# Varying a nanobody against a bacterial DnaJ domain-containing protein

Target, a bacterial DnaJ domain-containing protein (possibly one domain of it): MHTVKLNGKEIKLFRDEVASHQKLAELIRKAERKCLRQLNLEDSATKAEIKARFKDLVKRHHPDLNRGDRRSEDKLREVIQAYNYLKQAGLV

Starting nanobody: QVQLQESGGGLVQAGGSLRLSCAASGSSLGIIGAGWYRQAPGKQREFVAISVLEFGDYAGSVKGRFTISRDNAKNTVYLQMNSLEPEDTAVYYCNVYKPGGQYWGQGTQVTVSA

The predicted pose of the binder on its target:
Amino acid sequence: MHTVKLNGKEIKLFRDEVASHQKLAELIRKAERKCLRQLNLEDSATKAEIKARFKDLVKRHHPDLNRGDRRSEDKLREVIQAYNYLKQAGLV
Amino acid sequence: QVQLQESGGGLVQAGGSLRLSCAASGSSLGIIGAGWYRQAPGKQREFVAISVLEFGDYAGSVKGRFTISRDNAKNTVYLQMNSLEPEDTAVYYCNVYKPGGQYWGQGTQVTVSA
């Protein structure tokens, strides 16, 4: 079993999959960076910073303040999806 | 604790298409990536495709012909295989990645006749 660390998380792979394991690491880094940028955060953001930014962005784009605005609805959806990925990846 | 069930394999003529499915059940929370591998008789298992979020990558031999996709609502991973060649004949395995490990399906046979 071969272990790869990505942003402090370990992903265990079998040795005969080394090439695909490097591809996985690269794609995970791309996905994490994309989600953090969608929350206007740097790669070094802490769990607390991610949670705080998420709450702020949800408030800013809340339907009560932005009823009928498709751009706010799209942004809110984007923010929720980014946060859910980061949560699934263990970064929040 | 994730259980994977592959389907969609079978016999197809060269130039044809197949769509493989991989349904995840059990503890599917925290799945961050998915992939497809294949193993032909007498050969080592080889990488085919991998996906994390909207990002993906492919083995050179299948690029442009195969497409990995996901339906998160159904917890299902797909491999669309177009322009199939006899050299694509293999048992195809899906896998998924979570923090701390990966999980494999049992495999589905794809046979491409000349």

Residues are numbered sequentially along each chain, not by an antibody scheme. The site was mostly helical, spanning roughly target residues 13–38 and 81–90. In the starting complex, the nanobody's framework met target D16, E17 and S20, while CDR2 lay along target K23 to K34. CDR1 reached target I28, Y85 and A89, and CDR3 lay near target E10, L13 and L24.

Every structure and binding effect here came from a computer model's assessment of the interface, not from measurement. Each design was built on, and compared with, the best so far, called the current lead.

## 1. Q102->S

In CDR3, Q102 rested against target L13 and hydrogen-bonded to target E17. Shortening it to serine was computed to be neutral. S102 only grazed target I11 and K12, so the glutamine's contacts were apparently dispensable. The starting nanobody remained the current lead.

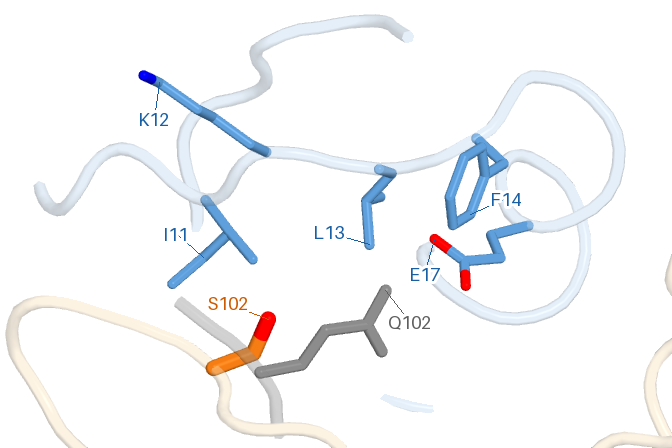
Q102->S near target L13 and E17, with the old side chain gray, the new one orange and target residues blue. Throughout, dashed lines are the polar contacts of just the one model drawn; the discussion ignores those that don't recur across predictions.

## 2. F55->Y

The CDR2 residue F55 lay against target K30, A31 and K34. Adding a hydroxyl made no appreciable computed difference and was not kept. Y55 covered target L27, K30 and A31, suggesting that either ring could sit on this patch, where lysine stems provide nonpolar surface.

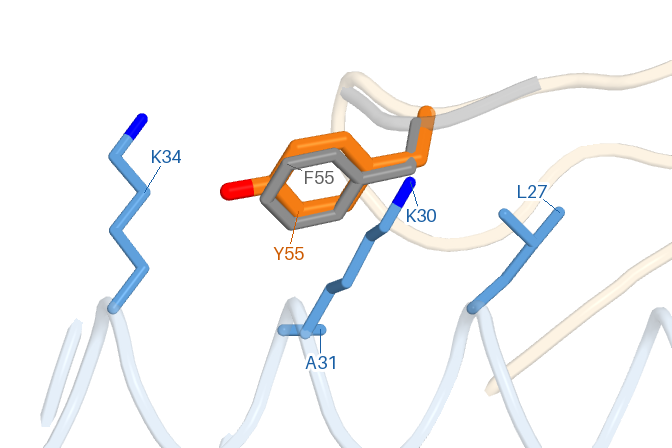
F55->Y beside target L27, K30, A31 and K34.

## 3. V52->D

V52, also in CDR2, nestled among target L27, I28 and Y85. Aspartate was computed to be strongly unfavorable and was discarded. No reliable binding arrangement emerged. A carboxylate here would probably have to shed water without gaining a charged partner.

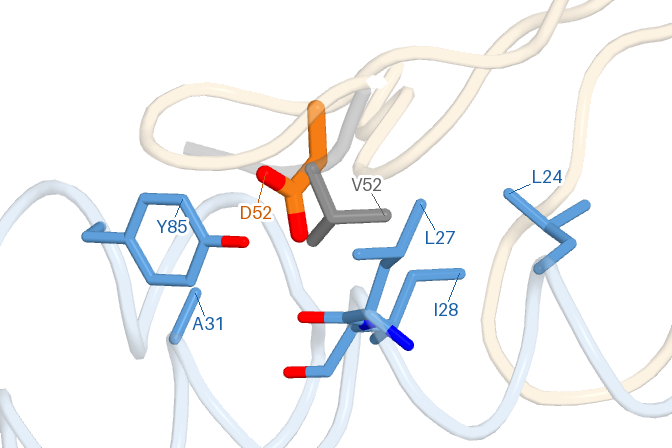
V52->D with target L27, I28 and Y85.

## 4. I32->Y

In CDR1, I32 contacted target I28, Y85 and A89. The substitution was computed to be about neutral, leaving the current lead in place. Y32 held no consistent contact, but binder I31 now reached target Y85 and Q88, and binder L53 reached Y85. These neighbors may have compensated.

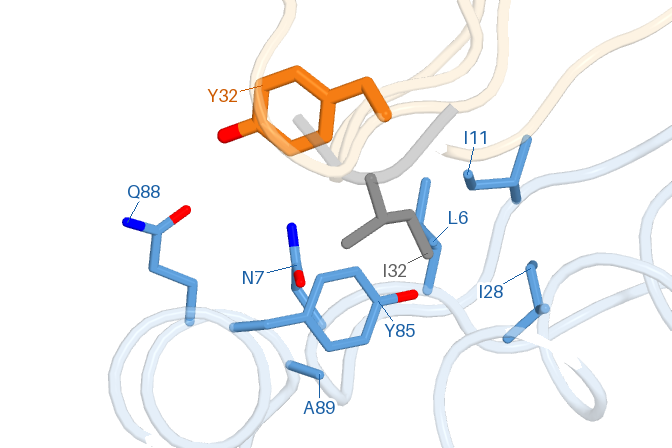
I32->Y near target I28, Y85, Q88 and A89.

## 5. G101->R

G101 in CDR3 only brushed target K12. Arginine left predicted binding essentially unchanged and was not adopted. It found no lasting partner, so its charge probably faced solvent.

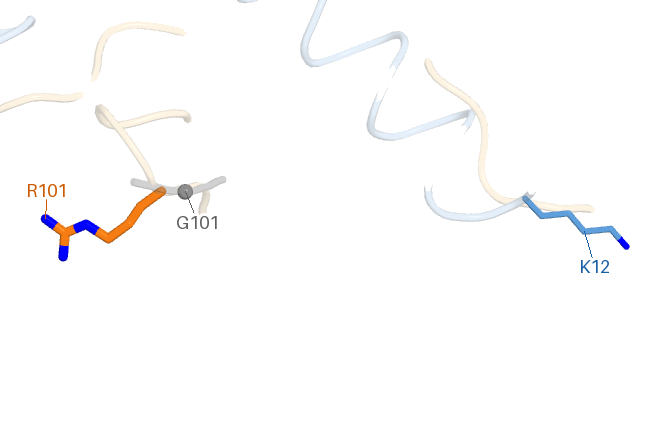
G101->R near target K12.

## 6. L53->Y

L53 in CDR2 touched only target A31. Tyrosine was computed to be favorable, and this design became the current lead. Y53 contacted target A31, K34, C35, Q81 and Y85 and hydrogen-bonded to target Q38. The ring likely filled space between two helical segments that leucine had left open, with its hydroxyl suiting the polar rim.

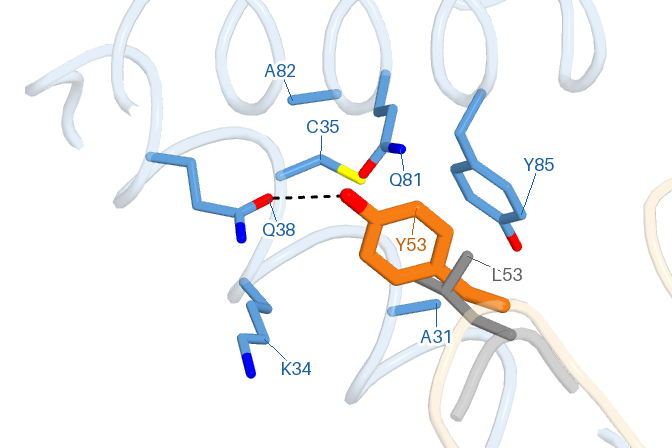
L53->Y among target A31, K34, C35, Q38, Q81 and Y85.

## 7. G100->T

In the current lead, G100 of CDR3 made only glancing contact with target K9. Threonine was computed to be unfavorable and was dropped. T100 had no stable contact, and binder V52 lost target Y85, although other contacts formed elsewhere. A branched side chain may have restricted a loop shape that glycine allowed.

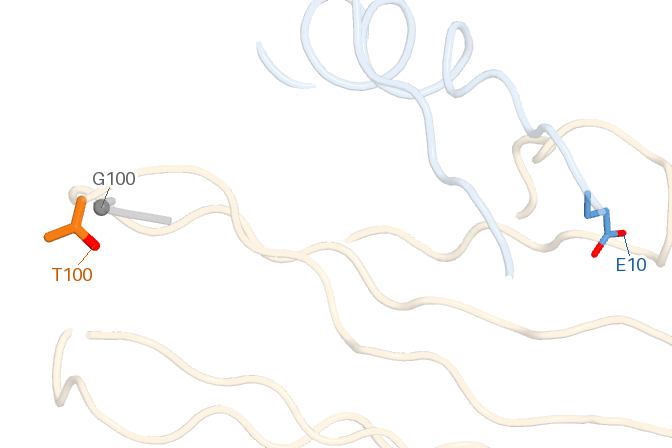
G100->T near target E10.

## 8. I50->L + P99->R

I50 in CDR2 sat on target L24 and L27, and P99 in CDR3 on target A89. Together the substitutions were computed to be favorable, and both entered the current lead. L50 added target K23 to its contacts, while R99 stayed on A89. Backbone hydrogen bonds appeared from binder G30 to target Q88 and from binder I32 to target Y85. Better fit at 50 or a freer loop at 99 could have helped, but neither was tested alone.

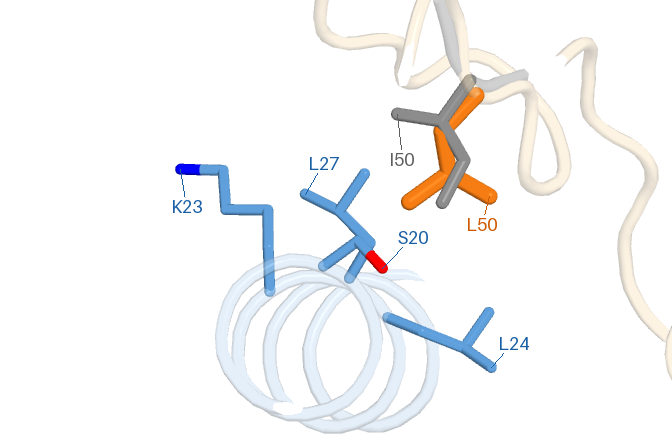
I50->L beside target K23, L24 and L27.

## 9. K98->S

K98 in CDR3 had no persistent target contact. The computed effect of serine was negligible, so lysine stayed. S98 was equally unengaged, as expected for a position outside the interface.

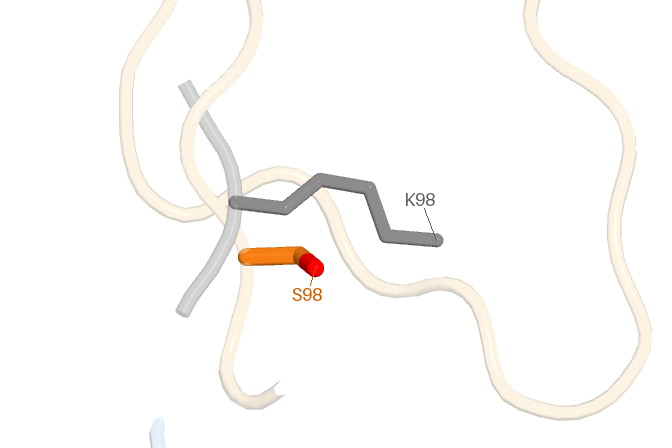
K98->S, with no target residue close enough to be drawn.

## 10. L29->S + I32->Y

In CDR1, L29 skimmed target Q88, while I32 contacted target I28 and A89 and made its backbone bond to Y85. This pair was computed to be unfavorable and was set aside. The nanobody shifted, S29 lost touch, and Y32 lay on target Y85, Q88 and A89 without reaching I28. Several hydrogen bonds disappeared. I32->Y alone had been neutral, but on an earlier lead, so the blame could not be assigned to serine.

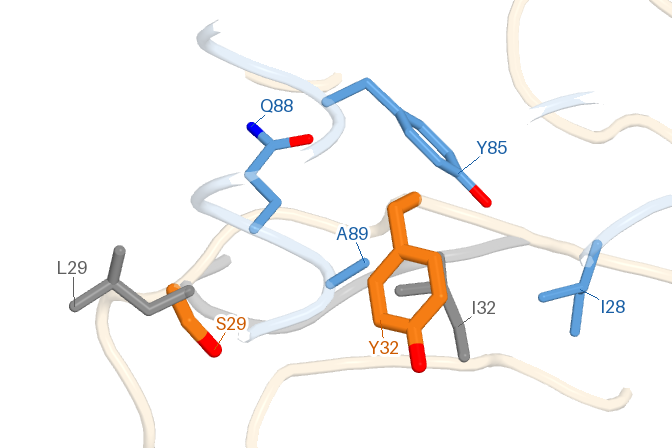
L29->S + I32->Y near target I28, Y85, Q88 and A89.

## 11. S28->T + D57->P

S28 in CDR1 grazed target Q88, and D57 in CDR2 leaned on target K23. The combination was computed to be unfavorable, and the current lead stood. In a shifted pose, T28 still grazed Q88, P57 met target L27, and binder L50 lost target K23 and L24. Proline may have distorted CDR2 while removing a charge complementary to K23, though its effect was not isolated.

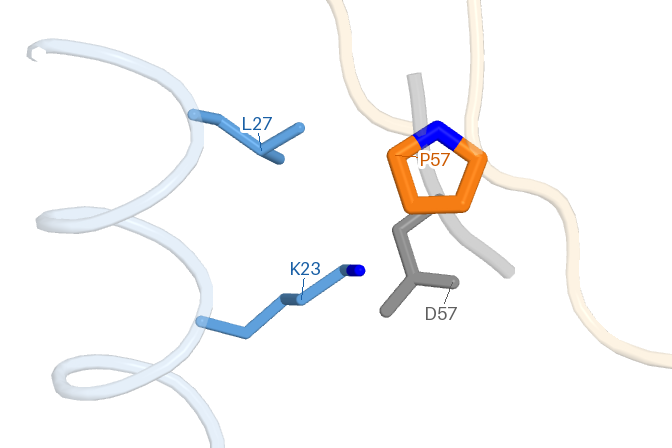
D57->P near target K23 and L27.

## 12. L50->Y + Y53->I

L50 covered target K23, L24 and L27. Y53 spanned target A31, K34, C35, Q81, A82 and Y85, hydrogen-bonding to Q38 and the A82 backbone. Replacing both was computed to be highly unfavorable, and neither substitution was kept. The complex could not be placed with confidence. Crowding at 50, loss of the ring at 53, or both could have been responsible.

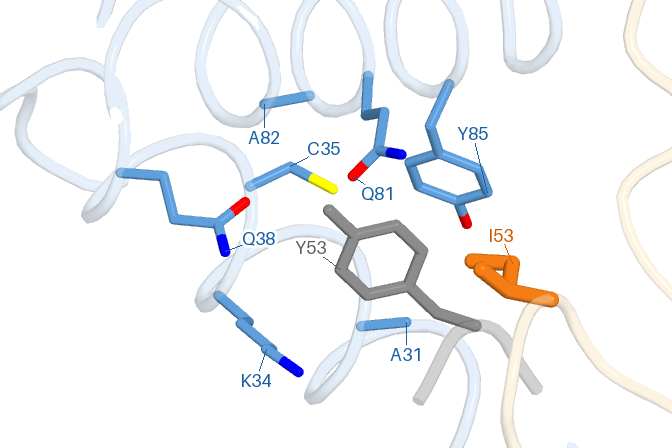
Y53->I among target A31, K34, C35, Q38, Q81 and Y85.

## 13. G30->T

The backbone of G30 in CDR1 hydrogen-bonded to target Q88. Threonine was computed to be unfavorable, so glycine remained. T30 rested against Q88 instead, and binder I32 lost its backbone bond to target Y85. The loop perhaps needed glycine's flexibility to present its backbone.

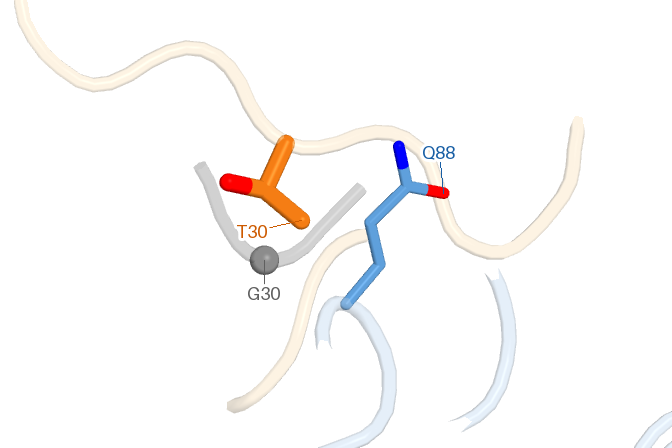
G30->T beside target Q88.

## 14. F55->V

F55 now covered target L27, K30, A31 and K34. Valine was computed to be markedly unfavorable and was rejected. It retained L27 and A31 but reached neither lysine, and hydrogen bonds to target Q81, Y85 and Q88 were lost elsewhere. Since tyrosine had been tolerated, a broad ring seemed to matter more than hydrophobicity alone.

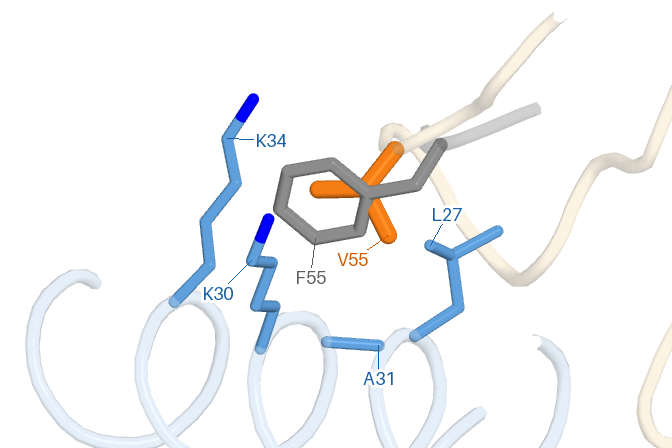
F55->V beside target L27, K30, A31 and K34.

## 15. Y53->N

Y53 still bridged the target segments carrying A31 to Q38 and Q81 to Y85. Asparagine was computed to be very unfavorable, and tyrosine stayed. N53 touched only target A31 and Y85, with no bond to Q38. Like leucine, it was probably too short to fill the space, and polarity alone did not compensate.

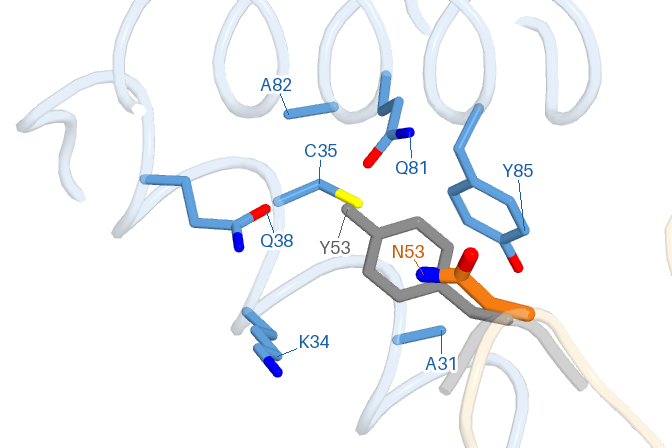
Y53->N among target A31, Q38, Q81 and Y85.

## 16. Y97->K

Y97 in CDR3 lay on target H21 and L24. Lysine was computed to be favorable and joined the current lead. K97 contacted target I28, presumably through its hydrocarbon stem. Binder I32 gained target Q88 and binder Q44 gained target L13, while binder G30 lost its bond to Q88. No salt bridge appeared, and these contacts did not clearly explain the gain.

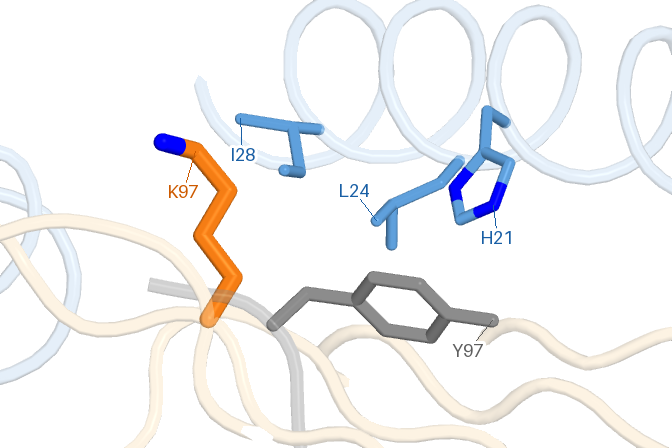
Y97->K near target H21, L24 and I28.

## 17. I32->M + G33->R

I32 contacted target I28, Y85, Q88 and A89, with its backbone bond to Y85, and G33 only just reached target L24. The double substitution was computed to be strongly unfavorable and went no further. The nanobody moved: M32 kept only Y85 and Q88, R33 pressed on target I28, and binder Y37 lost target S20. A bulky charge beside hydrophobic residues plausibly displaced it, but methionine may also have contributed.

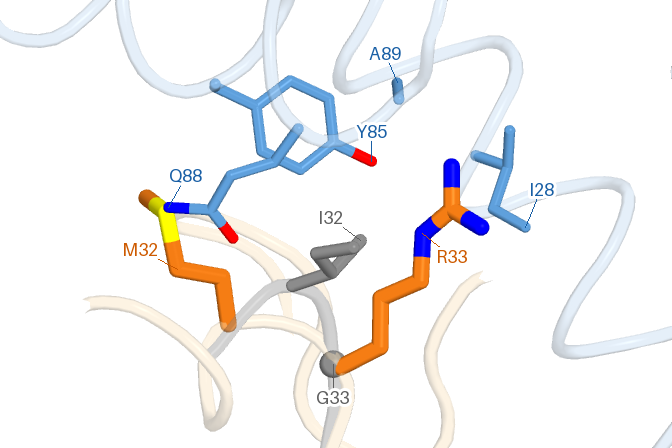
I32->M + G33->R near target I28, Y85, Q88 and A89, with the old binder laid onto the new pose.

## 18. I31->Y + D57->N

I31 in CDR1 lightly touched target Y85 and Q88, while D57 rested on target K23. These substitutions were computed to be unfavorable together and were not retained. Both new residues kept the old contacts, but binder I32 lost target Q88 and A89. Either added bulk in CDR1 or weaker attraction to K23 might account for the result.

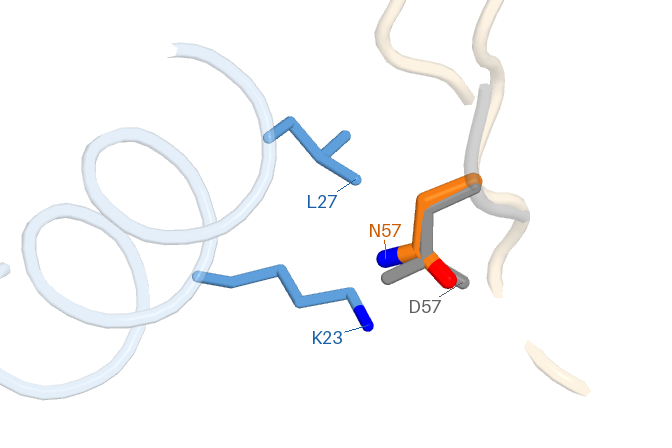
D57->N near target K23 and L27, with the old binder laid onto the new pose.

## 19. G101->R

By now, G101 had no regular target contact. Arginine, neutral in design 5, was computed to be unfavorable on this lead and was left out. R101 again found no partner, while binder Y37, Q44 and L50 each lost a contact. The cause was unclear, but a substitution's effect evidently could depend on the surrounding sequence.

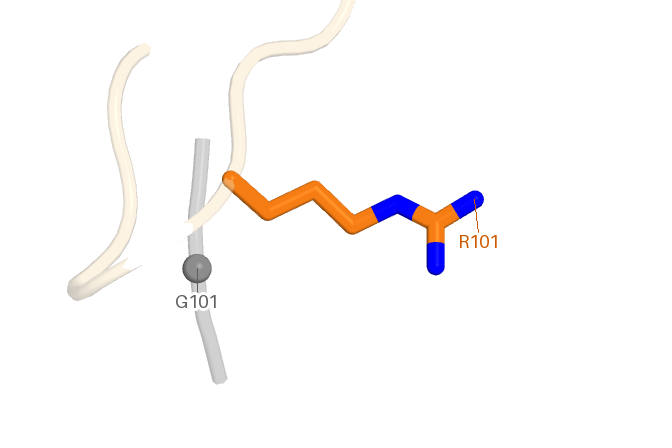
G101->R, with no target residue close enough to be drawn.

## The best design and what the target wants

Design 16 was the best overall, carrying I50->L + L53->Y + Y97->K + P99->R. It was computed to be far more favorable than the start, with a confidently predicted interface.

Its sequence: QVQLQESGGGLVQAGGSLRLSCAASGSSLGIIGAGWYRQAPGKQREFVALSVYEFGDYAGSVKGRFTISRDNAKNTVYLQMNSLEPEDTAVYYCNVKKRGGQYWGQGTQVTVSA

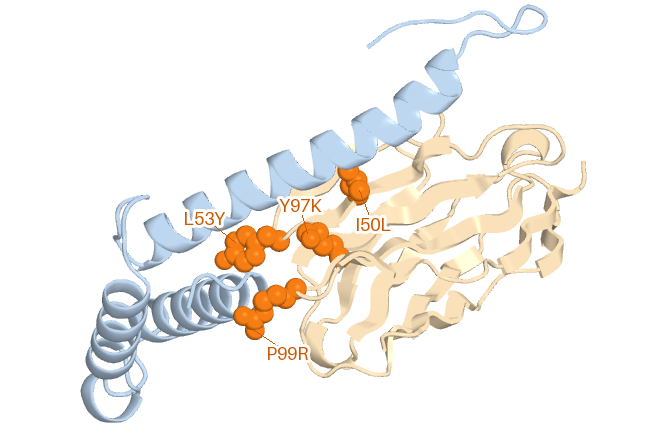
The whole final complex, with the target pale blue, the binder pale orange and side chains that differ from the start as orange spheres.

The predictions favored an interface centered on CDR2. Binder position 53 did best with tyrosine, spanning target A31, C35, Q81 and Y85 and hydrogen-bonding to Q38. Position 55 needed an aromatic ring over target L27 to K34, and position 52 suited nonpolar valine against target L27 and I28. Lysine was preferred to tyrosine at 97, whereas L50 and R99 were supported only as a pair.

Around this core, binder I32 covered target I28 and Y85 to A89. Binder Y37 hydrogen-bonded to target S20, and binder R45 and E54 formed salt bridges with target E17 and K34, respectively, although these three binder positions were never varied.

The predictions argued against aspartate at 52, smaller side chains at 53 or 55, and replacing the glycines at 30, 100 and, in the best design, 101. Paired substitutions involving I32, G33 or D57 also fared poorly, without a single identifiable culprit. Overall, the models favored aromatic rings and compact nonpolar residues on the target's helices, with flexible glycines preserved in the flanking loops.